User: The target is a putative DUF1104 domain protein from Campylobacter, possibly just one domain of it, and the binder is an 82-residue minibinder.

Target: MKKLGMVAICIAGSLFASSFEKNTNDELVAMISGADAKMMSEISFELHKRAGVLSEQANKIRADFRDKMRSKISTLKEGERRQFMSEFHKNYDKKIDELSVKEAKNFGFFGKKDRREARDCKIYDRMSKNR

Starting binder: SLIEEIIKAIEDVLDNVPDEEQFSALIKKLKKLRKENPGEDPKDQKILKEVISILEEEKEDDDDFEFDPYDIAKKILDLLKQ

This is the structural model for those sequences.
Amino acid sequence: MKKLGMVAICIAGSLFASSFEKNTNDELVAMISGADAKMMSEISFELHKRAGVLSEQANKIRADFRDKMRSKISTLKEGERRQFMSEFHKNYDKKIDELSVKEAKNFGFFGKKDRREARDCKIYDRMSKNR
Amino acid sequence: SLIEEIIKAIEDVLDNVPDEEQFSALIKKLKKLRKENPGEDPKDQKILKEVISILEEEKEDDDDFEFDPYDIAKKILDLLKQ
């Protein structure tokens, strides 16, 4: 059994499988230039599975944080909730401001505060014009 | 009035920390309110349409780690109460 990051779904082993489960991502990508249509389909399918696994892991991190945070602040009285959320956002924004431009871009924080401000201005404008 | 009904609907959701289902239910309730009050003041009808549109846009904006479940609804509420 090879150590090339086996996905649990392949433990059963297949005598006829032209499986790329044991290849690294770099190896699979390197094979693309020489692949016929059948091989290309196998490479694409395997990379799609790997991307899906990573996406599910990211989704779980996001969901777990959101659920636990909501549970935490739901135990607080209204005034305490307002104070908690104010401090949370203040410190979160400070963390964003401490990032370099390169770090902000790499981690997905770049322009985030600007987009929030632009959205707030849009809401204010749309609501004020309708009055 | 229609504006007072919009305010009450938003206030009811903001009594707690809304989850995605409660936020979606708010949008559905506002859409029902719009359908049931077609003859109201045209300005109030336009306000309701904009509120629904803004809330739908926010539902699609995935901001998982800032955890801001009712910031937009609160801002709308404050503007409506001016």

How does this design sit?

Expert: It lies against a mostly helical surface rich in arginine and lysine. The binder's helix 3 pairs Glu50, Glu57 and Glu58 with the target's Arg126, Lys122 and Arg119, while helix 4 rests Leu79 and Leu80 on target Met127. Between these helices, an acidic loop carries Phe67 to target Met69 and Ile73, and Val17 reaches the same area from another loop. All structures and binding outcomes here are predictions from modeled complexes, not measurements.

User: With that as the baseline, what does E57M+I72L do?

Expert: It scores below the baseline. Binder Glu57 forms salt bridges with target Lys122 and Arg126, which neutral methionine cannot replace, and Ile72 lies against target Ile123. The variant has no reliable placement, so blaming the lost charge is an inference.

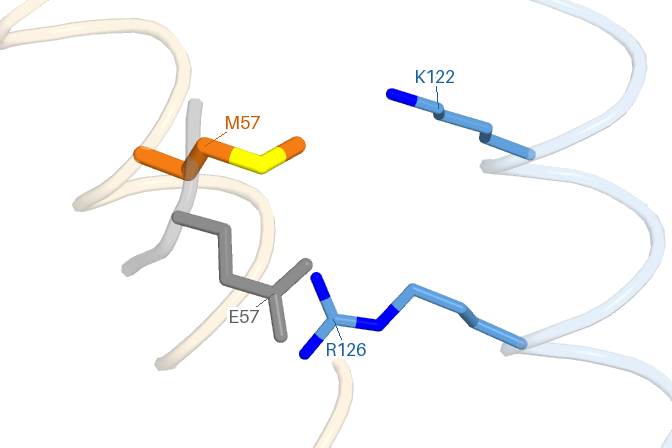
E57M beside target Lys122 and Arg126, with the old side chain gray, the new one orange and target residues blue. Throughout, dashed lines are the polar contacts of just the one model drawn; the description keeps to bonds found in a majority of the models.

User: How about D62G+D64N?

Expert: Predicted binding is weaker. Binder Asp62 only grazes target Arg62, but Asp64 pairs with both Arg62 and Arg66. Removing these acids may weaken the loop's attraction in this orientation, though the model is too uncertain to show it.

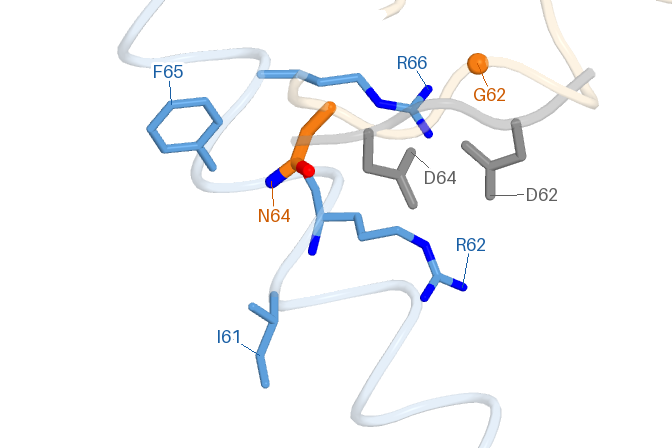
D62G and D64N near target Arg62, Phe65 and Arg66.

User: And E58S+D63E?

Expert: The pair is expected to hurt. Serine gives up binder Glu58's salt bridge to target Arg119 and offers little packing in return. Glutamate lengthens the acid facing target Lys112. With no dependable structure, either could be responsible.

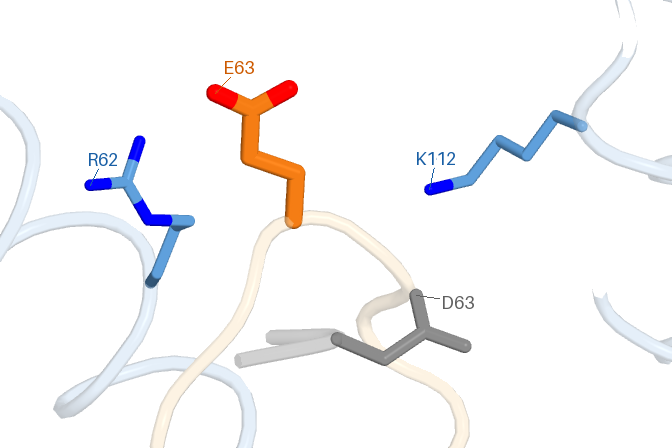
D63E with target Arg62 and Lys112.

User: What happens with K46R+L80P?

Expert: It is inferior by the score, and its placement is uncertain. Arginine keeps the charge of binder Lys46, beside target Asn130. Proline is the likelier problem, since it can distort helix 4 and removes the leucine touching target Met127.

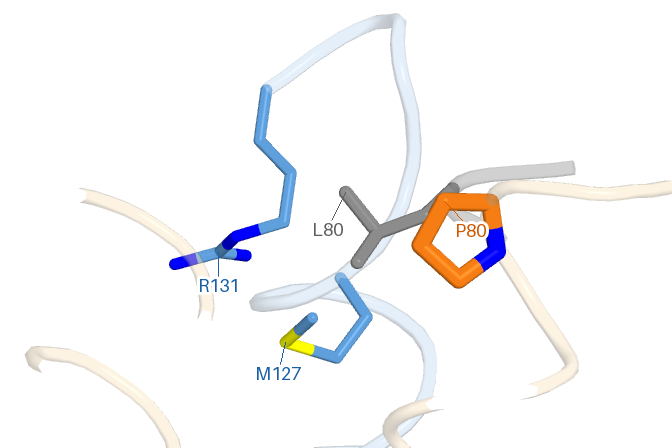
L80P near target Met127 and Arg131.

User: What about K46A+E66D+F67E?

Expert: This variant is predicted to bind worse. Alanine trims the binder's contact with target Asn130, and aspartate shortens the acid paired with target Arg116. Glutamate puts a charge where Phe67 meets greasy target Met69 and Ile73, a plausible mismatch, although no clear binding mode emerges.

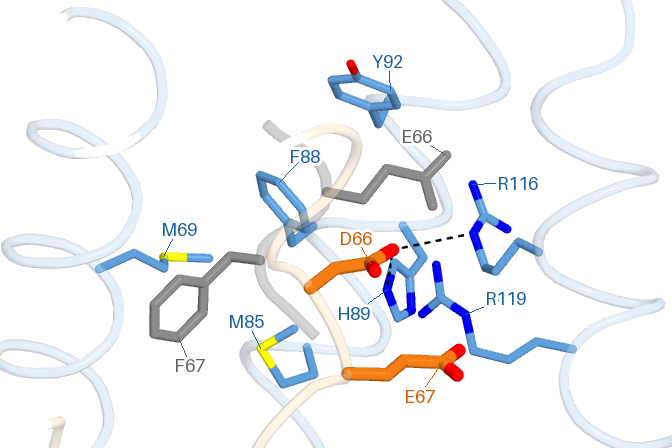
E66D and F67E among target Met69, Phe88, Tyr92 and Arg116.

User: What comes of E5Q+Y70W+D71H?

Expert: It scores above the baseline, and all three mutations carry forward. Binder Asp71 sits near target Asp120, like charge against like, whereas His71 hydrogen-bonds to it. That relief may explain the gain, despite lost salt bridges from binder Glu57 to Lys122 and Glu58 to Arg119. Positions 5 and 70 make no lasting contact before or after, but indirect effects remain possible.

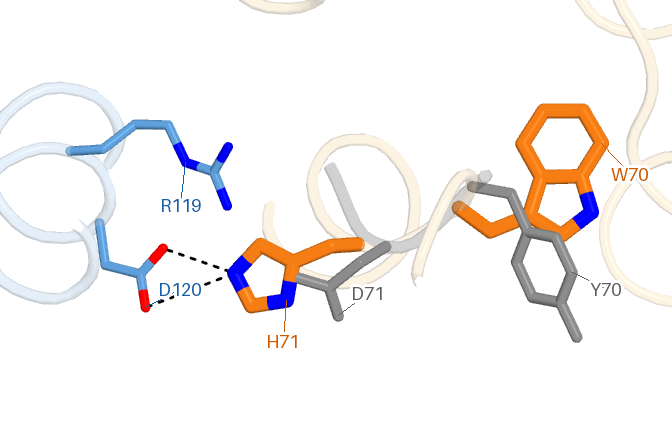
D71H and Y70W with target Arg119 and Asp120.

User: On that baseline, V17A+S53P?

Expert: Predicted binding is much weaker, with no trustworthy placement. Alanine shrinks binder Val17, which nestles against target Arg70, Ile73, Ser74 and Arg81. Proline removes Ser53's hydrogen bond to target Arg126 and probably kinks helix 3.

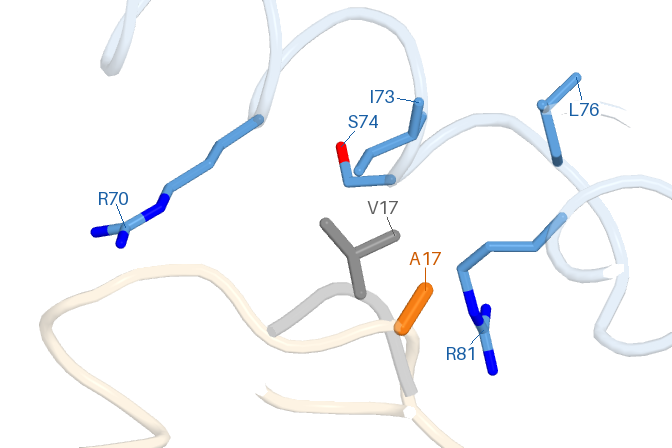
V17A facing target Arg70, Ile73, Ser74 and Arg81.

User: How does D64R+F67Y+L79R fare?

Expert: It scores far below the baseline. Binder Arg64 reverses a charge paired with target Arg66, and Tyr67 adds a hydroxyl near target Met69 and Met85. Arg79 replaces a leucine lying on target Ile123, Tyr124 and Met127. Repulsion and poorer hydrophobic packing are plausible, but the complex is too uncertain to tell.

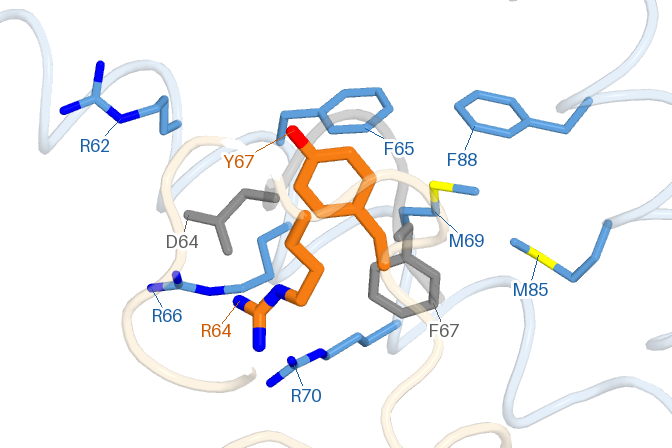
F67Y and D64R near target Arg62, Arg66, Met69 and Met85.

User: And V17F+K43Q+F67H?

Expert: The set is superior by the score and becomes the baseline. The binder shifts, and Phe17 settles against target Phe65, Arg66, Met69, Met85 and Phe88, with a backbone hydrogen bond to Arg70. It takes over much of the patch held by binder Phe67, while His67 makes no persistent contact. Gln43 hydrogen-bonds to target Asn130's backbone, and helix 1 gains contacts with target Arg82. The large ring seems well suited to this hydrophobic patch, though its effect is not isolated.

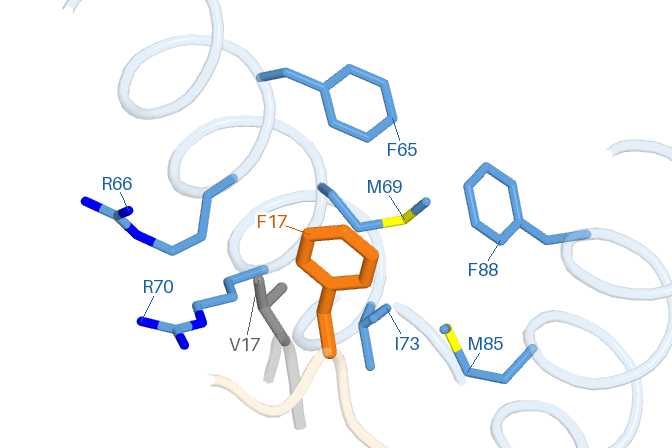
V17F among target Phe65, Met69, Met85 and Phe88, with the old binder laid onto the new pose.

User: What does E58I+E66D do from there?

Expert: It is expected to help, so both mutations stay. Binder Ile58 gives up glutamate's salt bridge to target Lys122, but keeps touching Arg119 and reaches Ile123. Packing may matter more than charge here, which also fits the earlier serine result. Binder Asp66 gains a backbone hydrogen bond to target Lys112. E66D also appeared in a losing trial, so its companions or the shifted orientation probably matter.

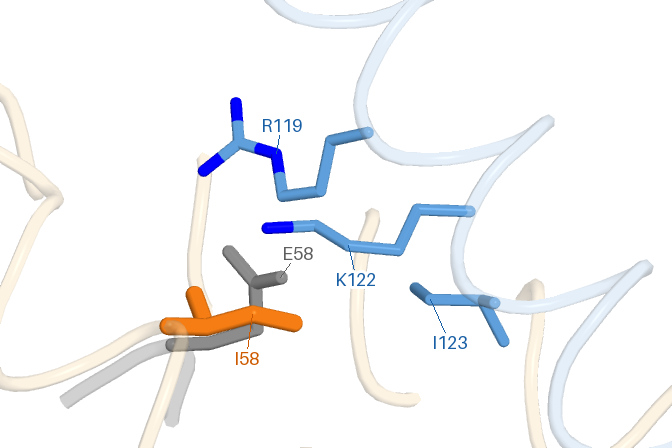
E58I against target Arg119, Lys122 and Ile123.

User: What about N16G+K35A+I47M?

Expert: The score is about level, and the baseline stays. Binder position 16 only skims the target with either residue, and position 35 has no stable contact. Met47 reaches target Met127 and Asn130, where isoleucine just brushes Asn130, but this brings no net gain.

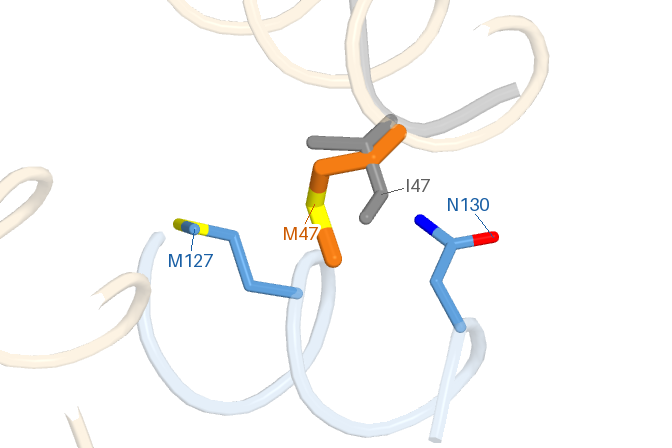
I47M beside target Met127 and Asn130.

User: How about L14K+D19E+W70S?

Expert: It is predicted to bind far worse, and the model cannot place it reliably. Lysine puts a positive charge where binder Leu14 touches target Arg82. Glutamate lengthens the acid bridging target Arg66 and Arg70. Serine removes the Trp70 ring, which now covers target Met85, Ser86 and His89. Any of these could contribute.

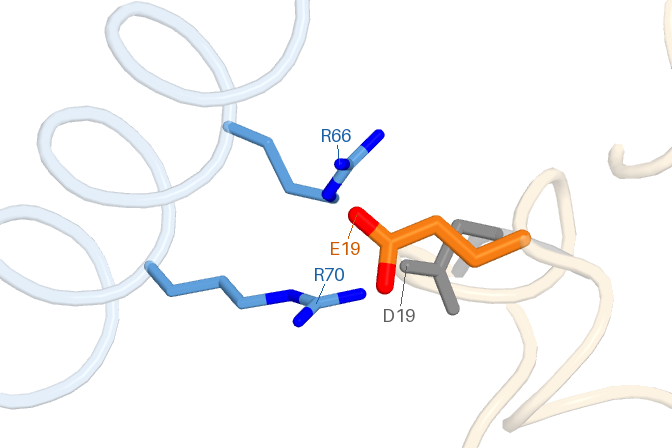
D19E near target Arg66 and Arg70, with the variant laid onto the earlier pose.

User: And F65D+I72V?

Expert: The pair is markedly inferior by the score. Binder Asp65 gains a salt bridge to target Lys112 where phenylalanine has no regular contact, and Val72 still touches target Arg119. These local contacts do not explain the drop. Elsewhere, binder Asp68 loses its bridge to target Arg116 and His71 its packing on target His89, suggesting that the original residues help support this region.

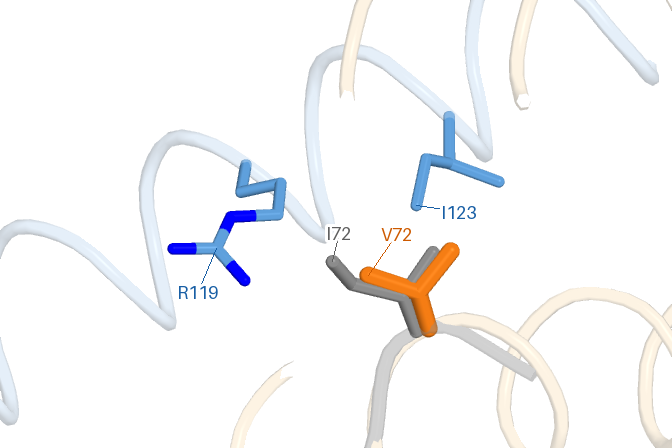
I72V with target Arg119 and Ile123.

User: What happens with D15W+V51I+I72W?

Expert: Predicted binding is weaker. Binder Trp15 touches target Arg82 but cannot keep aspartate's salt bridge, and Glu11 and Leu14 lose their packing there too. Ile51 gains firmer contact with target Met127, and Trp72 stays on target Arg119. The added bulk apparently fails to offset the losses around Arg82.

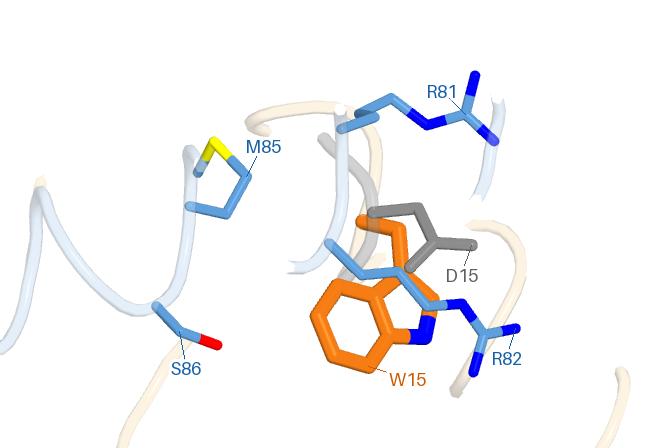
D15W among target Arg81, Arg82, Met85 and Ser86.

User: How does D12K+I47M+D64M do?

Expert: It scores above the baseline and replaces it. In this orientation binder Asp64 has no consistent partner, whereas Met64 lies along target Lys122 and makes a backbone hydrogen bond to Arg119. Position 12 stays out of contact, Met47 just brushes target Met127, and Gln43 loses its hydrogen bond. Met64 is the likeliest contributor, though it is never tested alone.

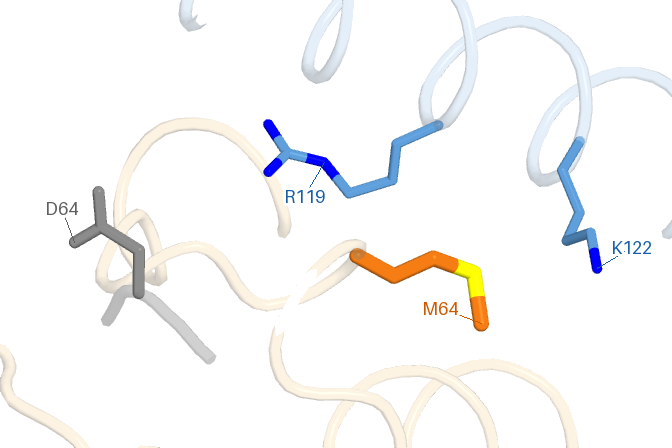
D64M by target Arg119 and Lys122, with the old binder laid onto the new pose.

User: What about D15E+F17P+K46A?

Expert: It is expected to hurt badly, and no convincing complex emerges. Proline removes binder Phe17's ring from the hydrophobic patch and constrains the loop, probably a major cost. Glutamate lengthens the acid paired with target Arg82, and alanine cuts back the contact with target Asn130.

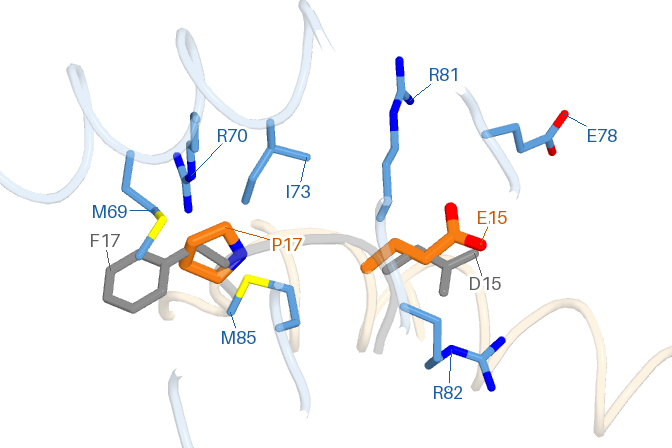
F17P and D15E near target Met69, Arg70, Arg82 and Met85, with the variant laid onto the earlier pose.

User: And E11Q+F17E+L80I?

Expert: This variant falls far below the baseline in score, with its position unresolved. Glutamine neutralizes binder Glu11's charge at target Arg82, and isoleucine reshapes the contact with target Met127. Glu17 puts an acid where an aromatic ring meets methionines and phenylalanines, likely a poor trade despite the nearby arginines.

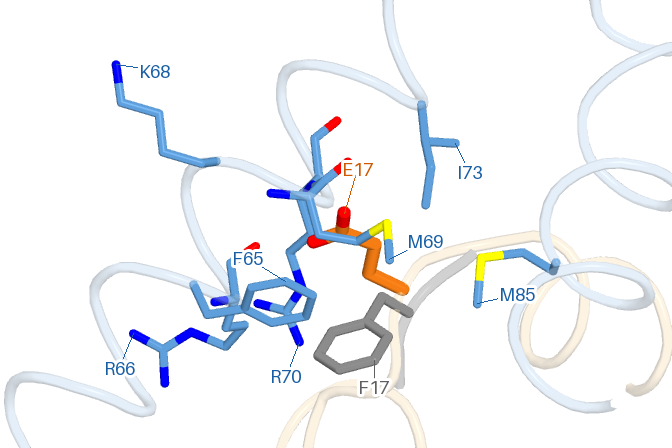
F17E near target Phe65, Arg66, Met69 and Met85, with the variant laid onto the earlier pose.

User: What does D15E+H71S do?

Expert: Predicted binding is much weaker. Binder His71 now rests on target His89 and hydrogen-bonds to Asp93 and Arg116, a span that serine is probably too short to cover. There is no reliable structure, however, and lengthening Asp15 at target Arg82 could also be costly.

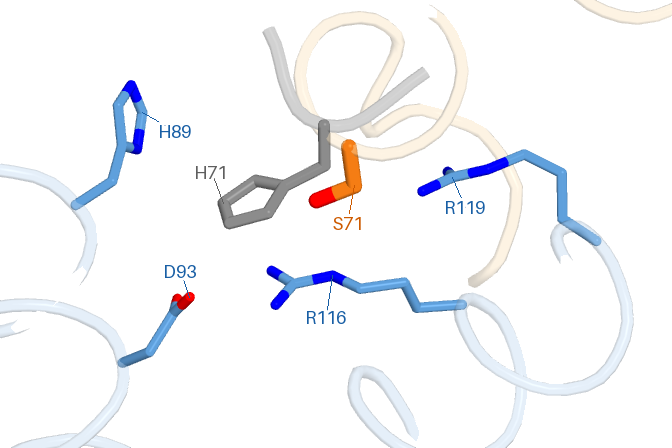
H71S near target His89, Asp93 and Arg116, with the variant laid onto the earlier pose.

User: Which design is best overall?

Expert: The one carrying E5Q+D12K+V17F+K43Q+I47M+E58I+D64M+E66D+F67H+Y70W+D71H. It scores far above the start, and its interface is modeled with confidence.

Final binder: SLIEQIIKAIEKVLDNFPDEEQFSALIKKLKKLRKENPGEDPQDQKMLKEVISILEEIKEDDDMFDHDPWHIAKKILDLLKQ

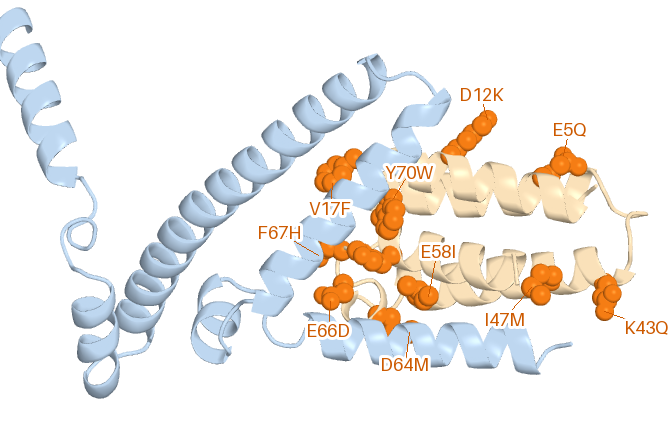
The final complex, with the target pale blue, the binder pale orange and side chains that differ from the start as orange spheres.

User: What does this target want from a binder?

Expert: The predictions favor hydrophobic anchors surrounded by well-placed acids, though every trial combines mutations, so individual roles are inferred.

The anchors are an aromatic ring at binder position 17, against target Phe65, Met69, Met85 and Phe88, and Trp70 over target Met85 and His89. Binder Ile58, Ile76, Leu79 and Leu80 cover the stretch from target Ile123 to Met127, and Met64 lies along target Lys122. Position 71 suits histidine, which can both pack and hydrogen-bond.

Among the binder's acids, Glu11 and Asp15 meet target Arg82, and Asp19 meets Arg66 and Arg70. Glu50 and Glu57 hold target Arg126, while Asp66 and Asp68 face the basic run from Lys112 to Arg119.

The predictions argue against prolines in the contacting helices, small or charged replacements for the anchors, and positive charges facing target arginines. Asp15 and Ile72 are best left alone, since every variant changing them scores lower. A new salt bridge is no guarantee of stronger predicted binding, especially when neighboring contacts are lost.